User: The target is Gsp, a bacterial 4'-phosphopantetheinyl transferase that activates gramicidin synthetase. Where does this 77-residue minibinder sit on it?

Target: MTLTFQNKSFINTLTSKPGIIIWYSRIPDILRSIVSNSKYHHIRPQANEIFKKEDFICPVFSKEEINTINGFKALKKQIEWISGRYLIKQMVQHIFLKTTPLDHITLSYLDQGAPYVTNCPDIPISLSHSNDYTTVACCKNKHQTIGIDIEKITKKPDIFFLKTAFTQNEILNLKDNAAHIFKNWTIKEAYLKYIKKGFNESLHKVEVINNEIVHNQKKINVDVYSTFLNEYVLSLISD

Starting binder: MAEKYWKAIDEIMKKYDLPPEEAARPLGYFVTAIEEFEAEIKANPNNEEAKAMLKFLQEKFDELVAEYKKELDGEIN

A model of the two together, with the target as the first chain:
Amino acid sequence: MTLTFQNKSFINTLTSKPGIIIWYSRIPDILRSIVSNSKYHHIRPQANEIFKKEDFICPVFSKEEINTINGFKALKKQIEWISGRYLIKQMVQHIFLKTTPLDHITLSYLDQGAPYVTNCPDIPISLSHSNDYTTVACCKNKHQTIGIDIEKITKKPDIFFLKTAFTQNEILNLKDNAAHIFKNWTIKEAYLKYIKKGFNESLHKVEVINNEIVHNQKKINVDVYSTFLNEYVLSLISD
Amino acid sequence: MAEKYWKAIDEIMKKYDLPPEEAARPLGYFVTAIEEFEAEIKANPNNEEAKAMLKFLQEKFDELVAEYKKELDGEIN
């Protein structure tokens, strides 16, 4: 069954500025929506069993994508992959590919790992997930670039993590609380996605101080958006 | 020296058919940090803090690989 997108109560929408759309949702709610009548309340093997049993209740994925889904050994990786693809396909169909069935919208990766929609590779997209949440973003303006990151705020990291992730200048500027540390981390991660170099760019060549980004000692002119969503922080970098 | 760590990441990505950005990101950050502290020590051989960080990162990398493999094999929920 092909579903026409309708505004679903479990998909939350944010806009950092006009033309940039952010969706986020709980992964269990996405899985429940895909498999209908699912008894999901936790991340469980049931999604894997459903897709293997030749069930036609999932109109989102192509046969090739279902083969990929069935190839994951870890349930956590499987449901993260499913949830991100579900959300981005819905978004891209709603905004750009309104008559294309969801199972005909596919993604691939650039050489350094940045995802793109194979049907329309110039559509700016970015994806992230953390714990029980997944988020996707796109730009209506195909000439913009974006990067998004979401992180669950946990306990304050120790000094070894801080020195791994941050420069000395950043550490001196960080407030002594987890929310501020994770906010700055998500801004840095979102920027690394924005430049599309993956992990080929060093964390220590990028500094985030007072929502300003310095990269290789040069101030970067980008928009920095951050918001707190309960126990999570979400950051988006855009032109 | 960092080559063995990149090879470990490549092996995980191939074995589990993982996309580059998703699979390598946490481990890759540790390896780039290892490379940077190795370079710092070569430039400043008396930097004892950098030596301590390098030792920590090298030991922690093996732990992180083992934990990641357990997660990918479905042993950690």
């Amino acid at each position: 069954m092909t579903l026409t997108f309708q505004n679903k109560s479990f998909i939350n929408t944010l806009t950092s500025k006009p033309g940039i759309i952010i969706w986020y949702s709980r992964i269990p709610d996405i899985l429940r929506s895909i498999v209908s009548n699912s008894k999901y309340h936790h991340i469980r093997p049931q999604a894997n069993e459903i897709f293997k049993k030749e069930d036609f209740i999932c109109p989102v994925f192509s046969k090739e994508e279902i083969n990929t889904i069935n190839g994951f050994k870890a349930l956590k990786k499987q449901i993260e992959w499913i949830s991100g693809r579900y959300l981005i396909k819905q978004m891209v169909q709603h905004i750009f590919l309104k008559t294309t069935p969801l199972d005909h919208i596919t993604l691939s990766y650039l050489d350094q790992g940045a995802p793109y929609v194979t049907n329309c590779p110039d559509i700016p997209i970015s994806l992230s997930h953390s714990n029980d949440y997944t988020t996707v973003a796109c730009c209506k303006n195909k000439h913009q670039t974006i990067g998004i990151d979401i992180e669950k705020i946990t306990k304050k990291p120790d000094i070894f993590f801080l020195k791994t992730a941050f420069t000395q200048n950043e550490i001196l500027n960080l407030k002594d609380n987890a929310a501020h540390i994770f906010k700055n981390w998500t801004i840095k991660e979102a920027y690394l996605k924005y430049i599309k170099k993956g992990f080929n760019e060093s964390l220590h060549k990028v500094e985030v101080i007072n929502n300003e980004i310095v990269h290789n000692q040069k101030k970067i002119n980008v928009d920095v958006y951050s918001t707190f969503l309960n126990e999570y922080v979400l950051s988006l970098i855009s032109d | 020296m960092a080559e063995k760590y990149w090879k470990a990441i490549d092996e995980i990505m191939k074995k589990y058919d993982l996309p580059p950005e998703e699979a390598a990101r946490p481990l890759g950050y540790f390896v780039t940090a290892i490379e940077e502290f190795e370079a710092e020590i070569k430039a400043n051989p008396n930097n004892e803090e950098a030596k301590a960080m390098l030792k920590f990162l090298q030991e922690k990398f093996d732990e992180l690989v083992a934990e990641y493999k357990k997660e990918l094999d479905g042993e950690i929920n």

Advisor: The site centres on a largely hydrophobic patch, target Trp185, Leu192, Phe199 and Leu203, with Glu189 alongside. Binder Tyr29, in helix 2, lies against them, while helix 3 reaches target Phe160, Thr164, Lys76 and Lys77. All structures and outcomes here are computed predictions, with no binding measurements behind them.

User: With the start as the reference, how does the candidate Y29R/L57H fare?

Advisor: It is level by the score, so the reference stays. Binder Arg29 replaces tyrosine's hydrogen bond to target Glu189 with a salt bridge and still touches Leu192 and Leu203, but gives up Trp185 and Phe199. In helix 3, His57 hydrogen-bonds to target Thr164, where leucine only packed. Polar gains may offset lost packing.

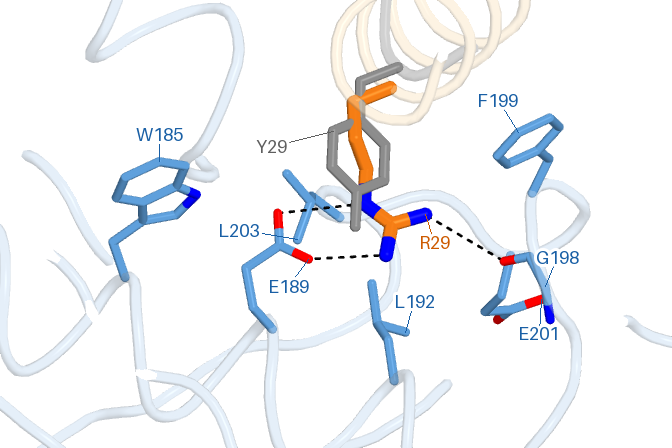
Y29R, with the old side chain gray, the new orange, and target residues including Trp185, Glu189 and Phe199 blue. Only one of the repeated predictions is pictured each time, with dashes for its possible hydrogen bonds; the text counts only contacts that most of the models share.

User: What about P20Q/E21Q/M53Y?

Advisor: This is a poorer predicted binder and is set aside. The reference's loop residues Pro20 and Glu21 only graze the target, while Met53 in helix 3 rests on target Phe160 and Lys163. The candidate cannot be placed reliably, so contacts cannot identify the cause.

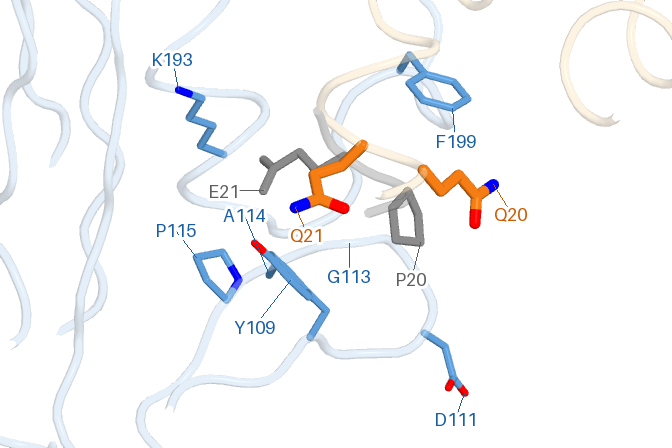
P20Q and E21Q near target Gly113, Pro115 and Phe199.

User: And A33L/F56Y?

Advisor: The modelled interface improves, making this the reference. In helix 2, Ala33 hardly reaches target Thr164, whereas leucine meets both Thr164 and His204, plausibly filling spare space. In helix 3, Tyr56 keeps phenylalanine's contact with target Phe160. Binder Glu36 loses its hydrogen bond to target His204. Neither change is tested alone.

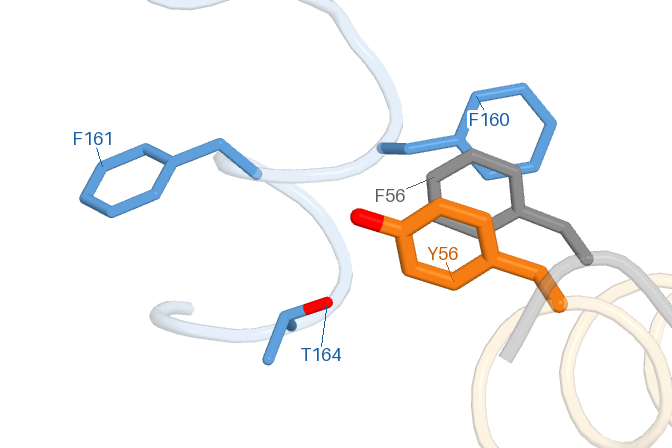
F56Y beside target Phe160, Phe161 and Thr164.

User: What does A23V/L33V/F37I do?

Advisor: It is inferior by the score and is dropped. Val23 in the binder's loop gains contact with target Phe199, but in helix 2, Val33 loses target Thr164 and Ile37 loses phenylalanine's contact with target His204. These smaller, beta-branched side chains may lack the reach.

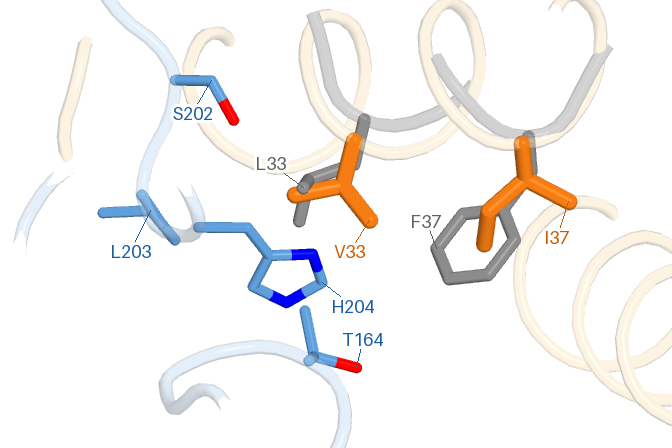
L33V and F37I near target Thr164 and His204.

User: How about F30S/G74Y?

Advisor: The candidate is expected to be a weaker binder, so the reference holds. Phe30 in helix 2 leans on target Thr164, which serine no longer does. In helix 3, Tyr74 merely brushes target Leu75, hardly more engaged than glycine. New contacts elsewhere, including binder Ile76 with target Leu75, leave the cause uncertain.

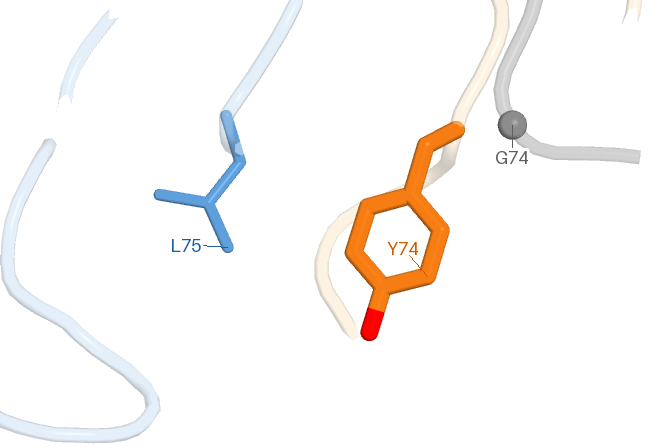
G74Y beside target Leu75, with the old binder laid onto the new pose.

User: What happens with E36D?

Advisor: Predicted binding is essentially unchanged, and Glu36 is retained. Either acid at this helix 2 position hydrogen-bonds to target Ser202, so the shorter one apparently reaches far enough.

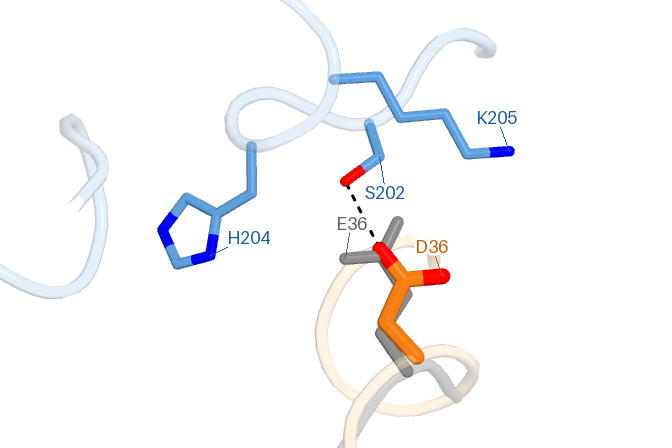
E36D with target Ser202, His204 and Lys205.

User: And L72N?

Advisor: By the score it ties with the reference, which stays. Leu72 in helix 3 only skims target Lys73, Ala74 and Lys77 here, and asparagine skims just Lys73. There seems to be little packing to lose.

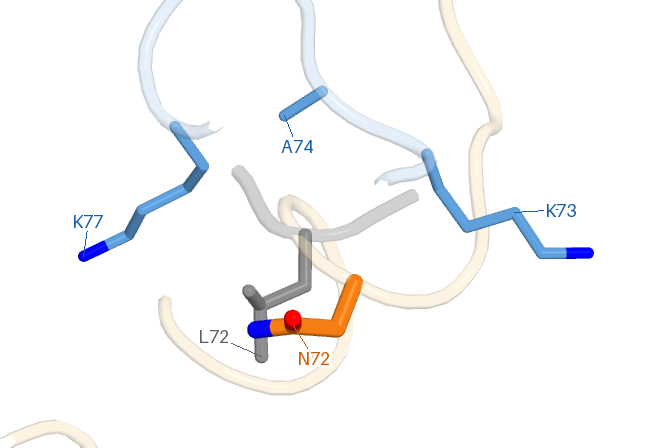
L72N near target Lys73, Ala74 and Lys77.

User: How does D17G/E21G/R25H compare?

Advisor: It is more likely to bind, by the model, and becomes the reference. Arg25 in helix 2 forms salt bridges with target Asp149 and Glu189 but sits near the positive Lys193; histidine gives up all of this and grazes Phe199. In the loop, Gly17 brushes target Phe72, where aspartate had no stable partner, and position 21 remains peripheral.

The binder also shifts: its Tyr16 makes a backbone hydrogen bond with target Lys73, and its Leu18 settles on target Phe72. Glycine's flexibility may allow this, but no single change can be credited.

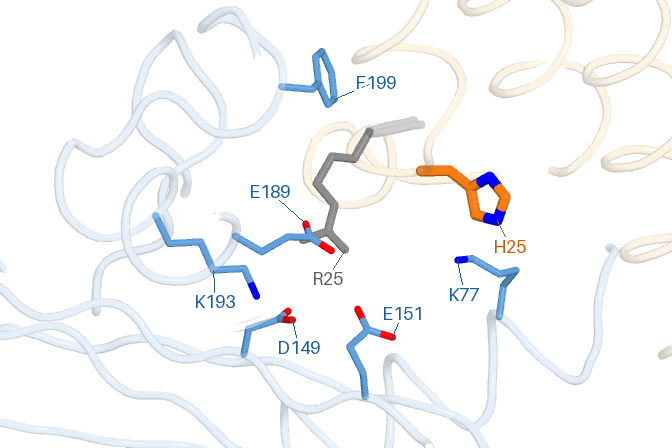
R25H among target Asp149, Glu189, Lys193 and Phe199.

User: What about P19S/E22D/E75S?

Advisor: The modelled interface deteriorates, and the changes are discarded. In the loop, Pro19 nestles against target Thr68, Phe72 and Trp81, whereas serine meets Tyr109 instead. The shorter Asp22 loses glutamate's contact with target Trp81. In helix 3, Ser75 trades packing against target Lys76 for Ala74 and a backbone bond with Leu75. Binder Tyr16 also loses its backbone bond, suggesting a loosened loop.

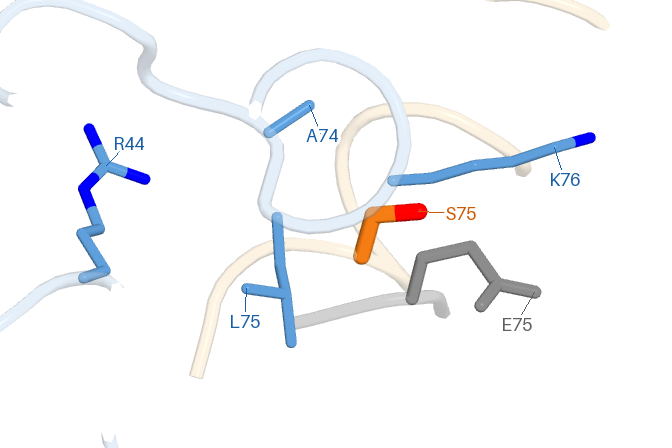
E75S beside target Ala74, Leu75 and Lys76.

User: And E22K/L33V?

Advisor: This is a far poorer predicted binder and is not kept. In the reference, Glu22 touches target Trp81, and Leu33 spans target Thr164 and His204. Reversing one charge and shortening the other side chain could disturb both patches, but there is no dependable pose to confirm it.

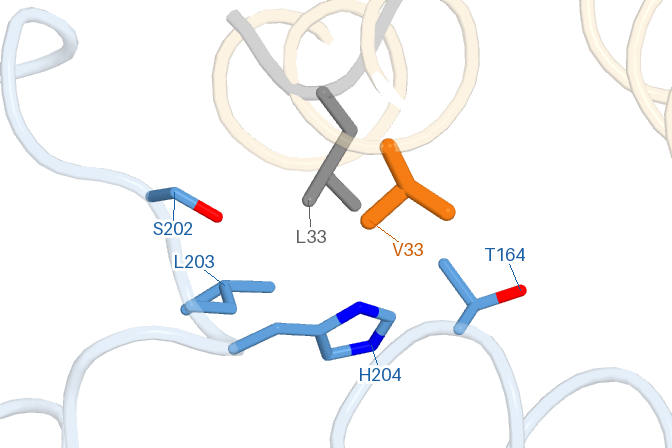
L33V near target Thr164, Leu203 and His204.

User: What comes of G21K/G28Y?

Advisor: By the model it is much less likely to bind, so the reference stands. Binder Gly21 lightly touches target Tyr109, and Gly28 in helix 2 lightly touches target Phe199. Tyrosine might crowd the interface, or lysine bring an unsuitable charge; without a trustworthy placement, both are conjecture.

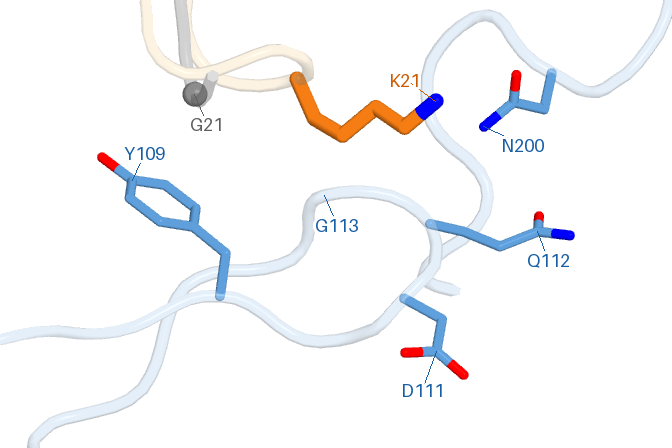
G21K near target Tyr109, Asp111 and Gly113.

User: How does G21E fare?

Advisor: It is superior by the score and takes over as the reference. Where glycine offers almost nothing, binder Glu21 forms a salt bridge with target Arg85, hydrogen-bonds to Trp81 and lies against Tyr109. This change stands alone, so the gain is its own. The starting glutamate lacks these partners, suggesting that its value depends on the shifted pose.

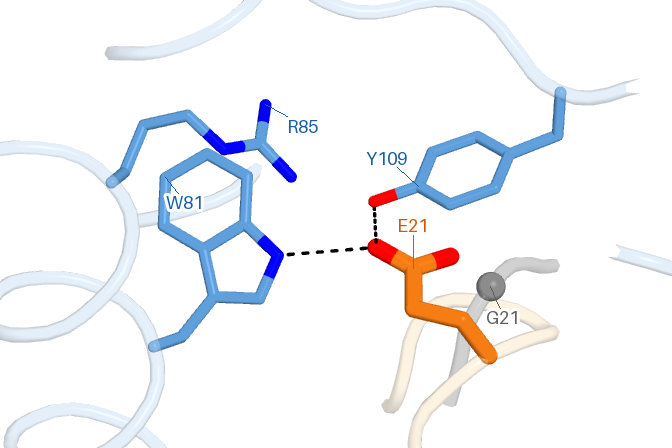
G21E with target Trp81, Arg85 and Tyr109.

User: What about Y29L/L72M/E75L?

Advisor: A much weaker binder is expected, and nothing carries forward. Binder Leu29 keeps only target Leu203 from tyrosine's broad patch and cannot hydrogen-bond to Glu189 through its side chain. Met72 loses leucine's contact with target Lys77. Binder Leu75 moves to target Phe72, abandoning glutamate's bonds to the backbone of target Leu75 and Lys76. Losing the central tyrosine is a plausible cause, though the changes come together and the whole pose shifts.

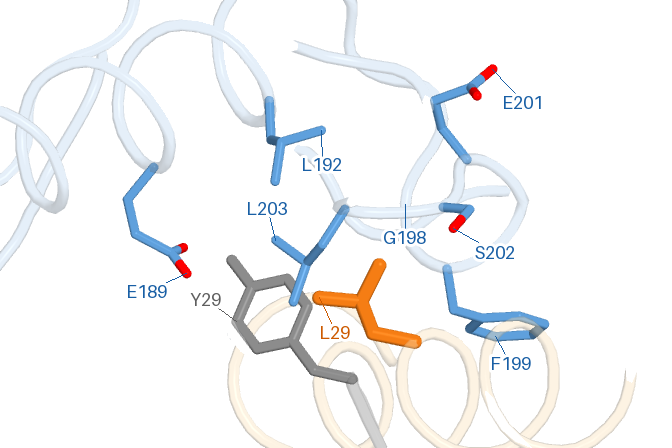
Y29L among target Glu189, Leu192, Phe199 and Leu203.

User: And P19D/F37K?

Advisor: The modelled interface deteriorates sharply, leaving the reference in place. Binder Asp19 exchanges proline's packing on target Thr68 and Phe72 for polar bonds to Trp81, Arg85 and Tyr109, the partners of the reference's Glu21. Lys37 scarcely reaches target His204, where phenylalanine rested. The binder moves, losing contacts from its Tyr16 and Leu18, so the new acid may pull the loop out of register.

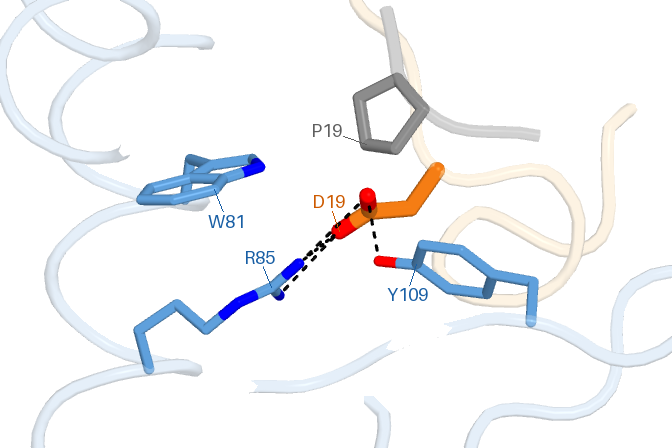
P19D with target Trp81, Arg85 and Tyr109, the old binder laid onto the new pose.

User: What does A24P/H25R/A66V do?

Advisor: It gives a better predicted binder, which becomes the reference. Binder Arg25 loses histidine's hydrogen bond to target Glu189 and lies against Phe199, near the like-charged Lys193. Pro24 grazes target Phe199 as alanine did, and position 66 in helix 3 has no lasting target contact either way. The contacts do not explain the gain, although proline might stiffen the entry to helix 2.

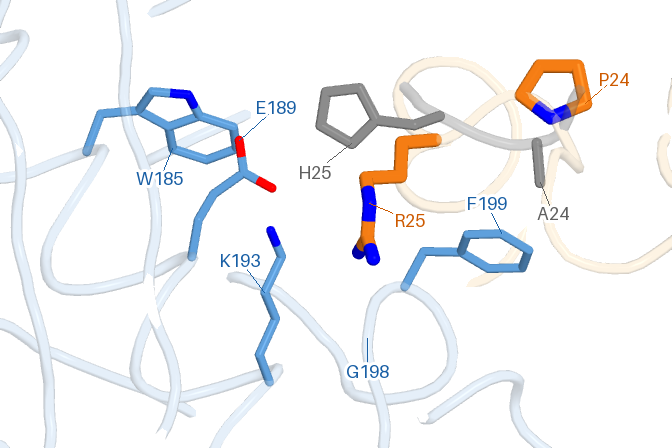
H25R and A24P near target Glu189, Lys193 and Phe199.

User: How about F30T/L72Y?

Advisor: It is about as likely to bind, by the model, and is not adopted. Binder Tyr72 touches target Ala74 and Lys77 just as leucine does. Thr30 loses phenylalanine's contact with target Thr164, so that contact seems dispensable here and may not explain the F30S/G74Y result.

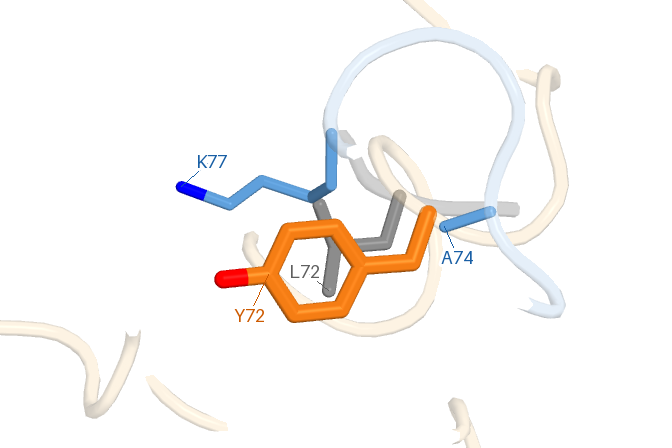
L72Y beside target Ala74 and Lys77.

User: And L33V/E36L/F37L?

Advisor: It is far inferior by the score and is rejected. Leu33's packing against target Thr164, Leu203 and His204 fades to glancing contact with valine. Leu36 cannot make glutamate's hydrogen bond to target Ser202, and Leu37 loses target His204. Binder Ala23, Arg25 and Thr32 also lose contacts with target Phe199, suggesting that helix 2 loosens along its length.

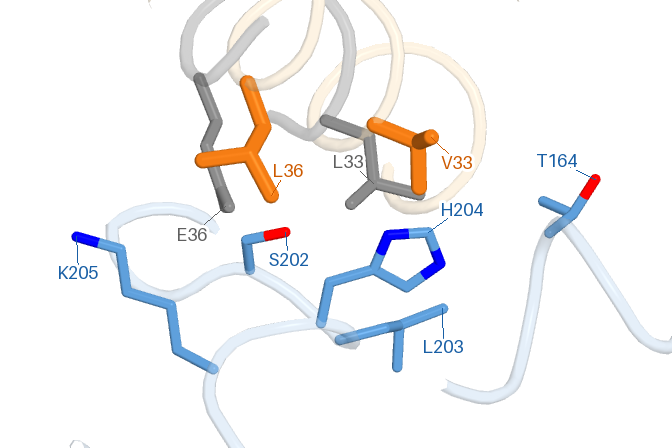
L33V and E36L near target Thr164, Ser202, His204 and Lys205.

User: Which design is best overall?

Advisor: The candidate that adds A24P/H25R/A66V is best, and is a far better predicted binder than the start. With positions 21 and 25 back at their starting residues, its net changes are D17G/A24P/A33L/F56Y/A66V.

Final binder: MAEKYWKAIDEIMKKYGLPPEEAPRPLGYFVTLIEEFEAEIKANPNNEEAKAMLKYLQEKFDELVVEYKKELDGEIN

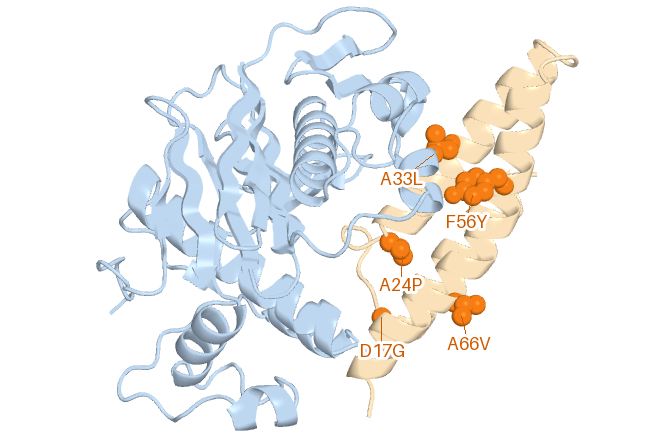
The final complex, with the target pale blue, the binder pale orange, and side chains differing from the start as orange spheres.

User: What does this target want from a binder?

Advisor: The predictions favor a helix 2 anchored at position 29 by a side chain that both packs and bonds to target Glu189. Tyrosine does this, and arginine is tolerated in one paired change. They also favor leucine at 33 and phenylalanine at 37 against target His204, and an acid of either length at 36 for target Ser202.

In the loop, the preferred arrangement puts binder Leu18 and Pro19 on target Phe72, binder Glu22 on target Trp81, and binder Glu21 by target Trp81, Arg85 and Tyr109. That glutamate at 21 is the only gain isolated by a single change. Helix 3 supplies an aromatic ring at 56 for target Phe160 and Glu75 for the backbone around target Lys76, while position 72 is permissive.

The predictions disfavor candidates with valine at 33, leucine at 29, replacements for Pro19 or Phe37, lysine at 21 or 22, or bulk at 28, though each of those warnings comes from combined changes.